Design review of a minibinder against QueD

The target was an archaeal 6-carboxytetrahydropterin synthase, QueD, or possibly one domain of it: MRLCREFYFDSSHFLPNYKGKCETMHGHTYKLEIVVEGEIGNDGMVMDFHKIGDVVEKEVIDKIDHKILNDIIENPTAENIIVWVRGMLDGKLPLYSIKLWEGKGKWAELVCR

The starting design was a minibinder of 71 residues: HHPRRLSRRERERLVELAVEFMERGITDIYAVGREFLNSPEARRIYGDFEMLANYFNDIYETARRRYLARQ

Here is the predicted structure of the unmutated complex.
């Protein structure tokens, strides 16, 4: 059984200018999808949705929301943000997958199983 | 939602804020950007973080030209 929680955060990052003169700042509103997997327990739940929310807010969102990602994540591509998110949640949630949208229609996904 | 456009007066304040960082010796675009996006004043002038970050590139270039002209 799989459960999903979605989160939004606003962050920025610097990109190098290939003309060699200057880096540029780019702001995005990201959507983060966290999927956990497990068996239905004796209380009828895999996990409380509130607990998933509390863990992700504390370990991920609070650290990157309204931040310049380059201060936290080396080369903060969507792929590298996902890898960082996996590292922050490893051992804290029974992760199945992580999905990140960098605006409408642009997303990356890591299946952890 | 359509994000609110930055007014001429608001933009001038943000440009002068960036010049103030440069007058303190903070002139690298990354370093100025860090100070700017973490500034309580910048966030009060324009509270949408995504859009404030996207405005920064033009603000920085204007501020840099103004700072150099005053040297």
């Amino acid at each position: 059984m799989r459960l999903c929680r979605e989160f939004y955060f606003d962050s920025s990052h610097f990109l190098p200018n290939y003309k060699g003169k200057c880096e540029t700042m780019h702001g995005h509103t990201y959507k983060l999808e966290i999927v956990v997997e497990g068996e239905i327990g004796n209380d009828g739940m895999v996990m409380d949705f509130h607990k998933i929310g509390d863990v992700v807010e504390k370990e991920v969102i609070d650290k990157i929301d309204h931040k310049i990602l380059n201060d936290i994540i080396e080369n903060p591509t969507a792929e590298n943000i996902i890898v960082w998110v996996r590292g922050m949640l490893d051992g804290k949630l029974p992760l199945y997958s992580i999905k990140l949208w960098e605006g409408k229609g642009k997303w990356a996904e890591l299946v952890c199983r | 939602h359509h994000p609110r456009r930055l007014s001429r007066r608001e933009r001038e304040r943000l440009v002068e804020l960036a010049v103030e960082f440069m007058e303190r010796g903070i002139t690298d675009i990354y370093a100025v950007g860090r100070e700017f996006l973490n500034s309580p004043e910048a966030r009060r002038i324009y509270g949408d973080f995504e859009m404030l970050a996207n405005y920064f590139n033009d603000i920085y270039e204007t501020a840099r030209r103004r700072y150099l002209a005053r040297q």

The site on the target comprised strand residues D10 to S12, F14 and T24 to T29, loop residues C22, E23 and H66 to I68, and helical residues N70 and D71. Helix 2 of the binder faced the target's F14, M25, I68 and D71, while helix 4 lay along the strands and reached H66 and K67. All structures and binding effects described here were predicted by computation, and none was measured experimentally. Each design was made from the best one so far, called the baseline, and compared with it.

The first design combined Y30R/N57F. In helix 2, Y30 had touched the target's F14 and N70 and hydrogen-bonded to D71; in helix 4, N57 had rested on T24 and M25 and bonded to the M25 backbone. The pair was predicted to bind far more weakly. It could not be placed reliably on the target, and the loss could not be assigned to either mutation.

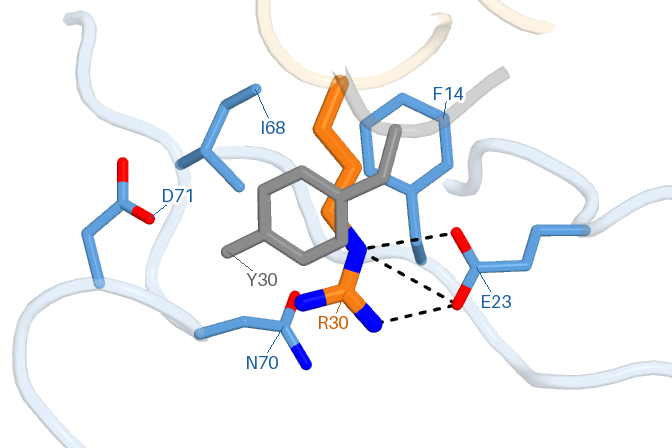
Y30R is shown near target residues F14, E23 and D71, with the old side chain in gray, the new one in orange and the target residues in blue. Here and below, any dashes link polar atoms that lie close in one sampled model; the discussion ignores those that don't recur across predictions.

F49Y added a hydroxyl to a helix 4 ring that had lain against the target's D10, S11, H66 and K67. Predicted binding became much weaker. No dependable bound structure emerged, so contacts could not explain the cost of so small an addition.

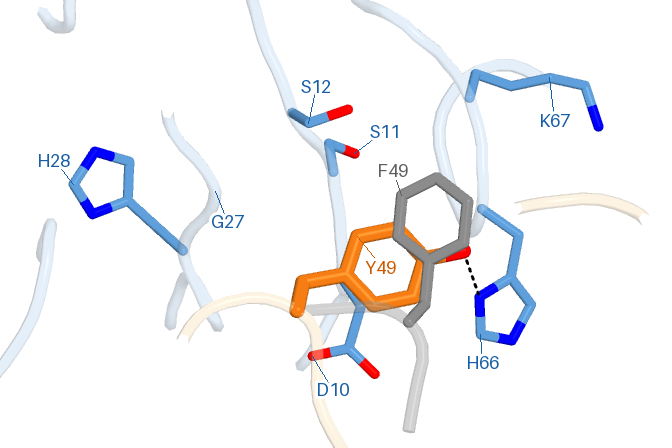
F49Y is shown with target residues D10, S11, S12, H66 and K67.

G33K put a long, charged side chain on helix 2, where glycine had only grazed the target's F14, M25 and I68. This design was expected to bind far more weakly. Its placement was uncertain, but lysine was plausibly too large and polar for that hydrophobic patch.

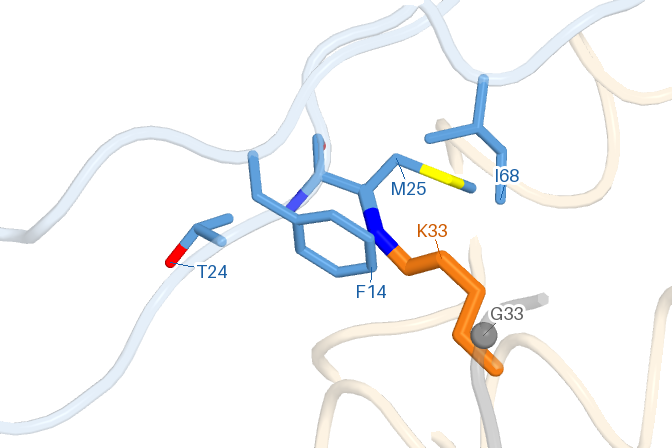
G33K appears beside target residues F14, M25 and I68.

N57L exchanged the amide that had bonded to the backbone of the target's M25 for a hydrocarbon of similar size. Modelled binding was weaker. Leucine kept the contact with T24 but left M25, although the binder's A53 now touched that residue. The lost hydrogen bond, which a leucine side chain cannot make, was the likely cost.

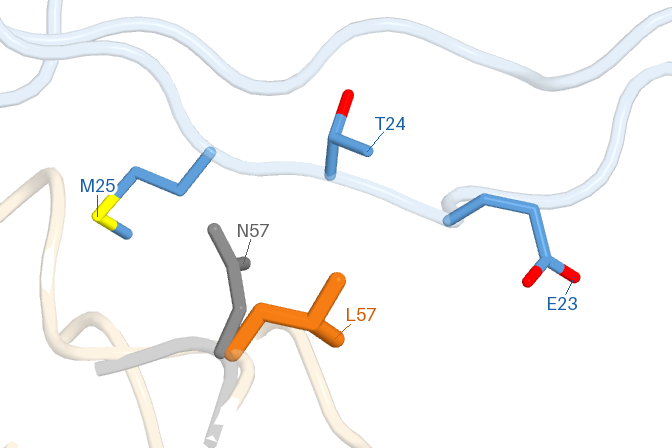
N57L is drawn with target residues E23, T24 and M25.

L37F enlarged a helix 2 residue that had nestled against the target's M25 and I68. The prediction was for much weaker binding. There was no trustworthy complex to inspect, though a rigid ring may have fitted poorly in a space suited to leucine.

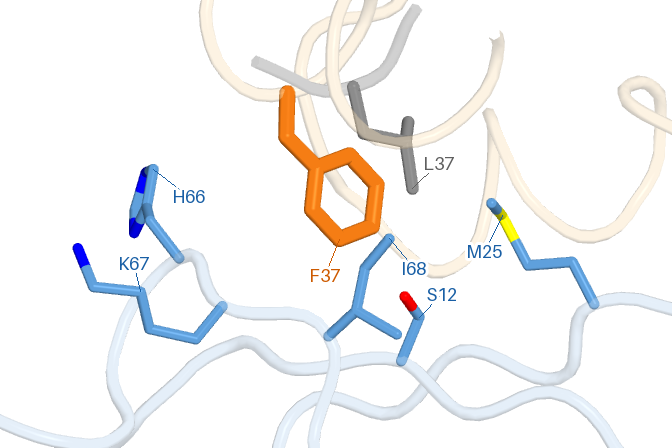
L37F is shown near target residues M25, H66 and I68.

F49Y/M51R paired the tyrosine substitution, at the ring facing the target's D10, S11, H66 and K67, with a change at a helix 4 position that had no lasting target contact. It too was predicted to bind far more weakly. The binding geometry was unresolved, and arginine offered no evident rescue.

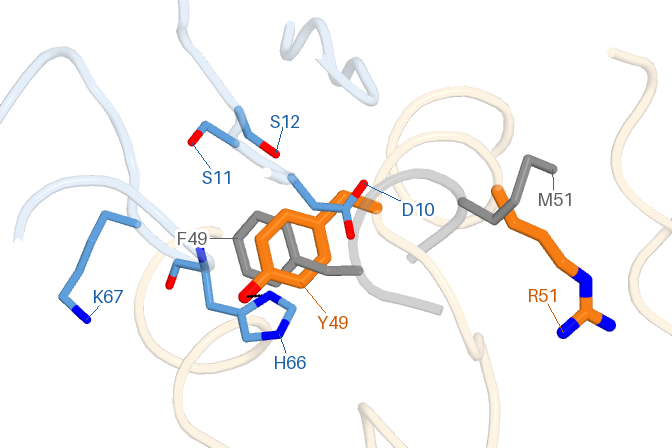
F49Y/M51R is shown with target residues D10, S12, H66 and K67.

R34W replaced a helix 2 arginine that had leaned on the target's I68 and formed a salt bridge with D71. Computed binding weakened, leaving the starting design as the baseline. The tryptophan had no reliable position; its bulk, perhaps together with the loss of a polar partner for D71, could have been responsible.

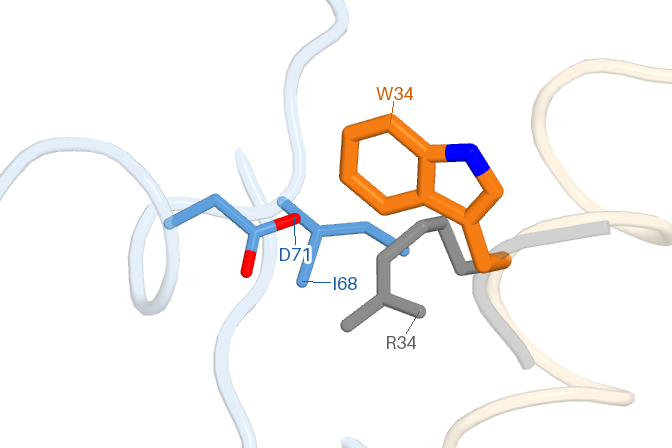
R34W appears with target residues I68 and D71.

Y30R was next made alone, removing the ring that had touched the target's F14 and N70 and bonded to D71. This design was predicted to bind more tightly and became the baseline. Arginine stayed against F14 and formed a salt bridge with E23, suggesting that its aliphatic stem and charged tip suited an aromatic residue beside an acid. The binder's A53 and F56 gained contacts with M25 and F14, respectively, while R34 lost touch with I68. In hindsight, N57F was the likelier liability in the first design.

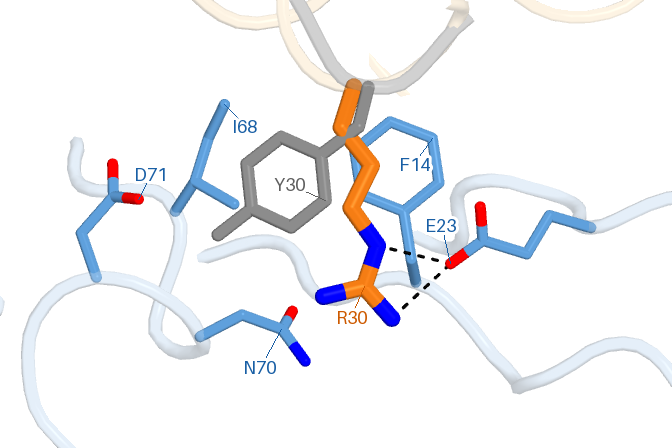
Y30R is drawn among target residues F14, E23, N70 and D71.

E50A shortened a helix 4 glutamate that had contacted the target's G27 and H28 and hydrogen-bonded to T29. Predicted binding tightened, and the mutation was carried forward. Alanine still met G27 and H28, so the hydrogen bond may not have repaid the cost of partly burying a charge. Nearby, the binder's F49 lost a contact with S12, and its D48 came close to the like-charged D10 of the target.

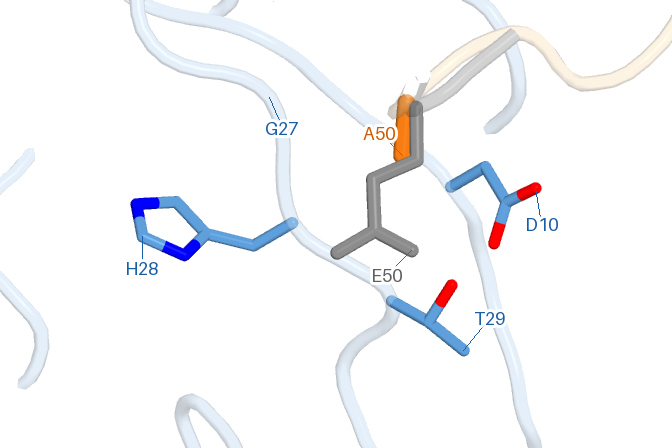
E50A is shown beside target residues G27, H28 and T29.

A18V/F49Y changed a helix 1 residue with no persistent target contact, along with the ring against the target's D10, S11, H66 and K67. The pair was predicted to bind more tightly, and both mutations entered the baseline. Y49 kept those neighbours and hydrogen-bonded to S12 and the K67 backbone, while V18 stayed off the interface and the binder's R43 lost its bond to the H66 backbone. The new bonds offered a plausible explanation, but V18 could not be discounted. Since F49Y had fared badly earlier, any benefit apparently depended on the surrounding sequence.

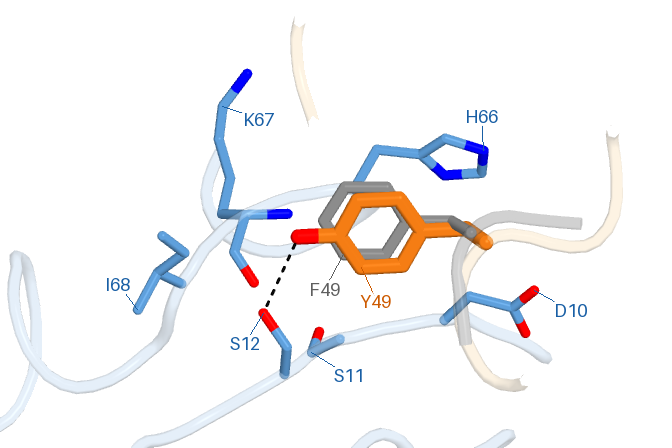
F49Y appears with target residues S11, S12, H66 and K67.

Y49S removed the ring that now spanned the target's D10 to S12, H66 and K67. Much weaker binding was predicted. Serine reached only H66, and its hydrogen bond there was probably a poor substitute for an aromatic surface bridging strand and loop.

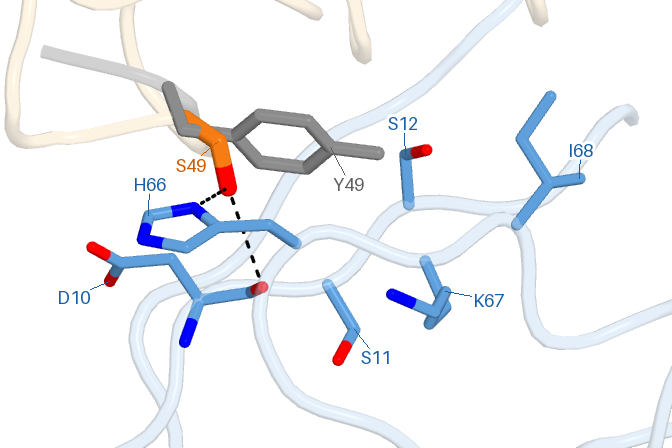
Y49S is shown with target residues D10, S12, H66 and K67.

R34Y altered the arginine that, in this baseline, touched the target's I68 and paired with D71. Predicted binding was essentially unchanged, and R34 was retained. Tyrosine contacted I68 and hydrogen-bonded to D71, suggesting that a neutral donor could stand in for the charge. Elsewhere, the binder's Y49 gained a bond to the I68 backbone, while I29 and A53 lost their respective contacts with F14 and M25.

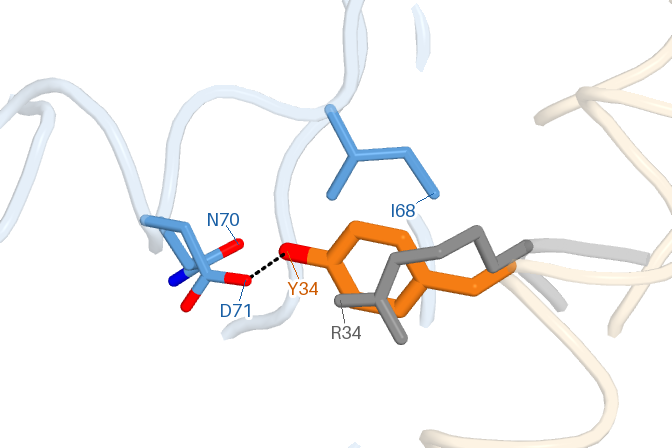
R34Y is drawn near target residues I68, N70 and D71.

L37W placed an indole where leucine had met the target's M25 and I68. The design was expected to bind far more weakly. Tryptophan kept both contacts and extended to S11, S12 and H66, but the binder's Y49 lost its hold on S11 and S12, including the S12 hydrogen bond. Crowding seemed likely, consistent with L37F.

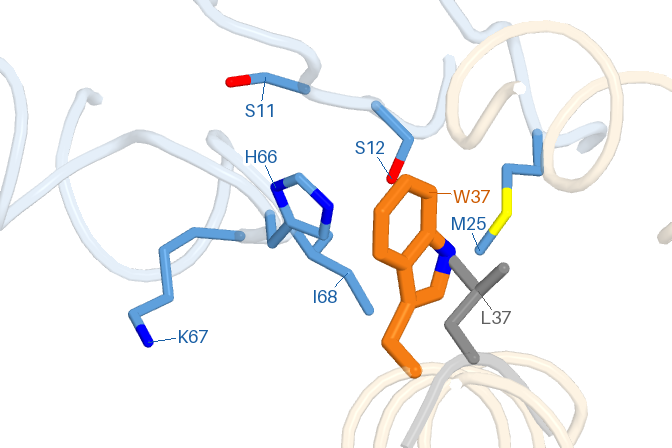
L37W appears among target residues S11, S12, M25 and I68.

G33A/Y46Q changed the glycine that had skimmed the target's F14, M25 and I68, and a loop tyrosine without a stable target contact. Modelled binding was tighter, making this the baseline. A33 settled against F14, the binder's R30 gained contact with N70, and Q46 stayed off the interface. A methyl group may have filled a gap too small for lysine, although neither mutation was tested alone.

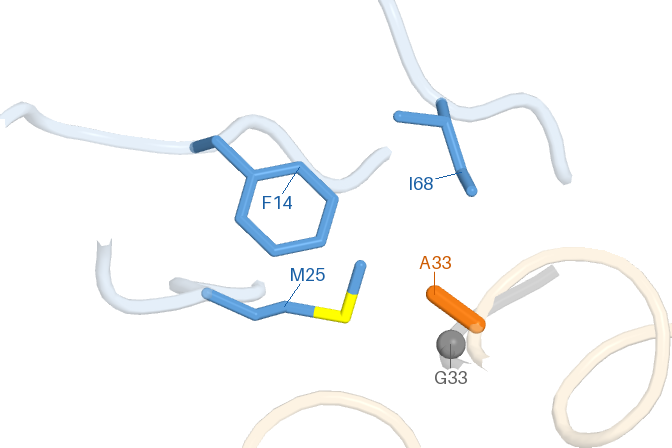
G33A is shown with target residues F14, M25 and I68.

Y49F/N54H removed the hydroxyl bonded to the target's S12 and K67, and the helix 4 amide bonded to the G27 backbone. Together they were predicted to weaken binding greatly. F49 retained most of the ring's contacts but neither hydrogen bond, H54 made no consistent contact, and the binder's I29 slipped away from E23. Lost polar bonds at either position could have contributed.

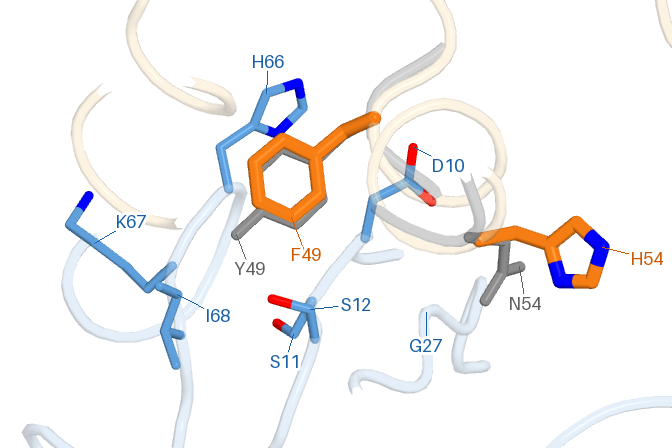
Y49F/N54H is drawn with target residues S12, G27 and K67.

A53Y/N54Q enlarged adjacent helix 4 residues that had touched the target's M25 and G27, respectively. Computed binding was far weaker. Y53 reached S12 as well as M25 and bonded to the G27 and H28 backbones, but Q54 disengaged and the binder's Y49 lost packing against S12 and K67. The new contacts probably came at the expense of better ones, though the two effects could not be separated.

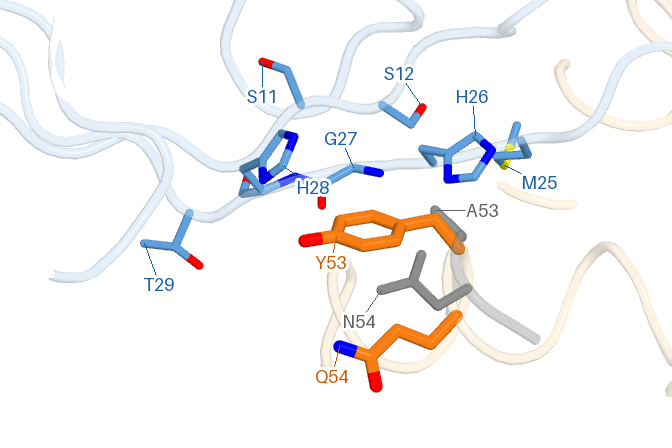
A53Y/N54Q appears beside target residues S12, M25, G27 and H28.

A53I changed only the alanine against the target's M25. This design was also predicted to bind much more weakly. Isoleucine added contacts with S12 and G27, while the binder's Y49 lost its S11 contact and S12 hydrogen bond and gained a bond to the H66 backbone. Extra bulk at position 53 apparently sufficed to disturb the tyrosine.

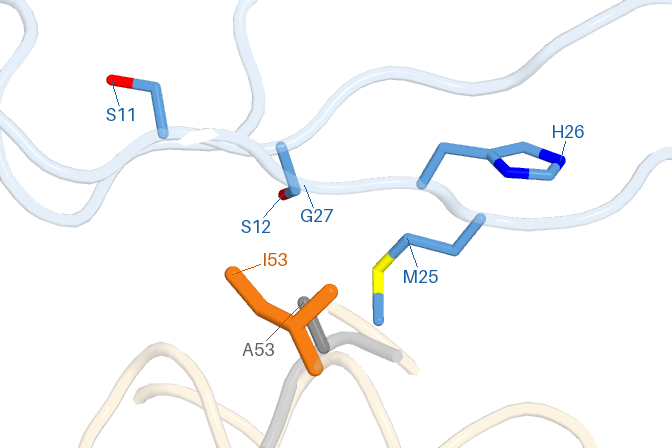
A53I is shown near target residues S12, M25 and G27.

R30N/N57S shortened the arginine that had engaged the target's F14, E23 and N70, and the asparagine on T24 and M25. Weaker binding was predicted. N30 merely brushed F14 and made no salt bridge, and the binder's I29 also lost E23. S57 kept T24 and the M25 backbone bond but no longer lay against M25. Reduced reach at either position could have explained the decline.

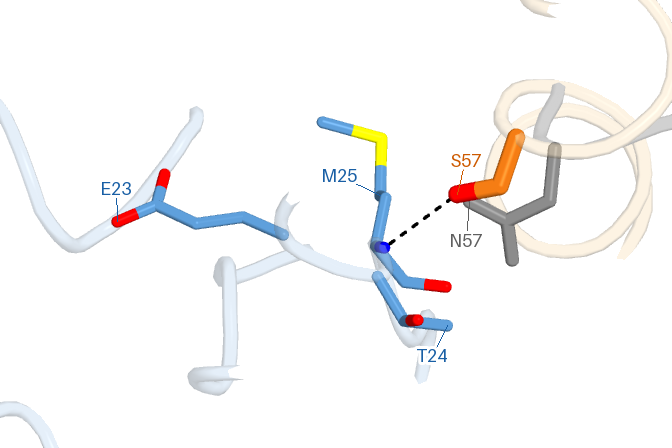
N57S is drawn beside target residues E23, T24 and M25.

I29Q/A53Q introduced amides where helix 2 had touched the target's F14 and E23 and helix 4 had touched M25. The design was predicted to bind far more weakly. Q29 kept F14 and bonded to the E23 backbone, while Q53 left M25 and bonded to S12 and the H28 backbone. The binder's Y49 lost S11, and its R30 lost N70. This resembled the other enlargements at position 53, although I29Q may have shared the blame.

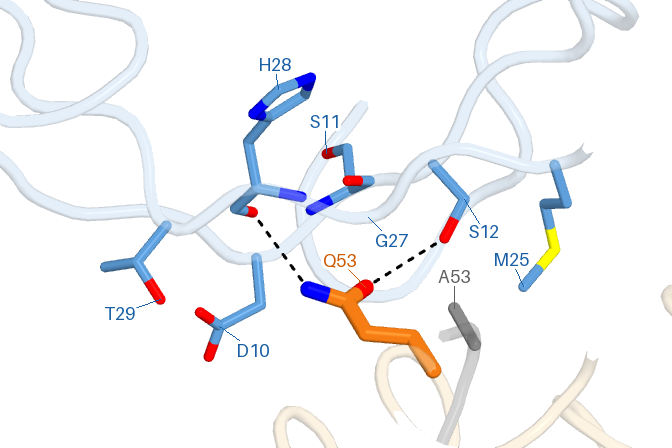
A53Q is shown with target residues S12, M25, G27 and H28.

The best design overall carried A18V/Y30R/G33A/Y46Q/F49Y/E50A. It had a confidently modelled interface and was predicted to bind far more tightly than the start.

Its sequence was: HHPRRLSRRERERLVELVVEFMERGITDIRAVAREFLNSPEARRIQGDYAMLANYFNDIYETARRRYLARQ

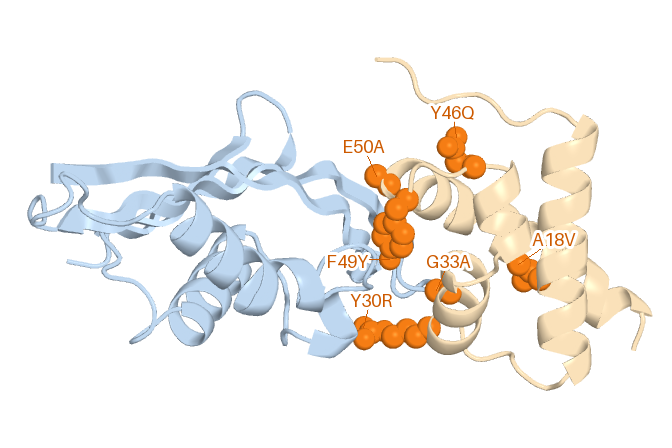
The whole final complex is shown with the target in pale blue, the binder in pale orange and the side chains that differ from the start as orange spheres.

On binder helix 2, the predictions favored arginine at position 30, lying on the target's F14 and pairing with E23, with I29 alongside. The hydrophobic patch of F14, M25 and I68 suited modest side chains: a very small residue at binder position 33 and leucine at 37. Position 34 accepted arginine or tyrosine as a partner for the target's D71.

On helix 4, they favored an aromatic ring at position 49 between the target's S11 and H66, with tyrosine bonding to S12 and K67 in the later backgrounds. Alanine suited binder positions 50 and 53, and asparagines at 54 and 57 supplied bonds to the target's G27 and M25 backbones. The changes to avoid in the binder were lysine at 33, tryptophan at 34, aromatics at 37, serine at 49, larger residues at 53 and hydrophobic replacements at 57. Mutations that added contacts around the target's S12 while unsettling the binder's Y49 consistently came with much weaker predicted binding.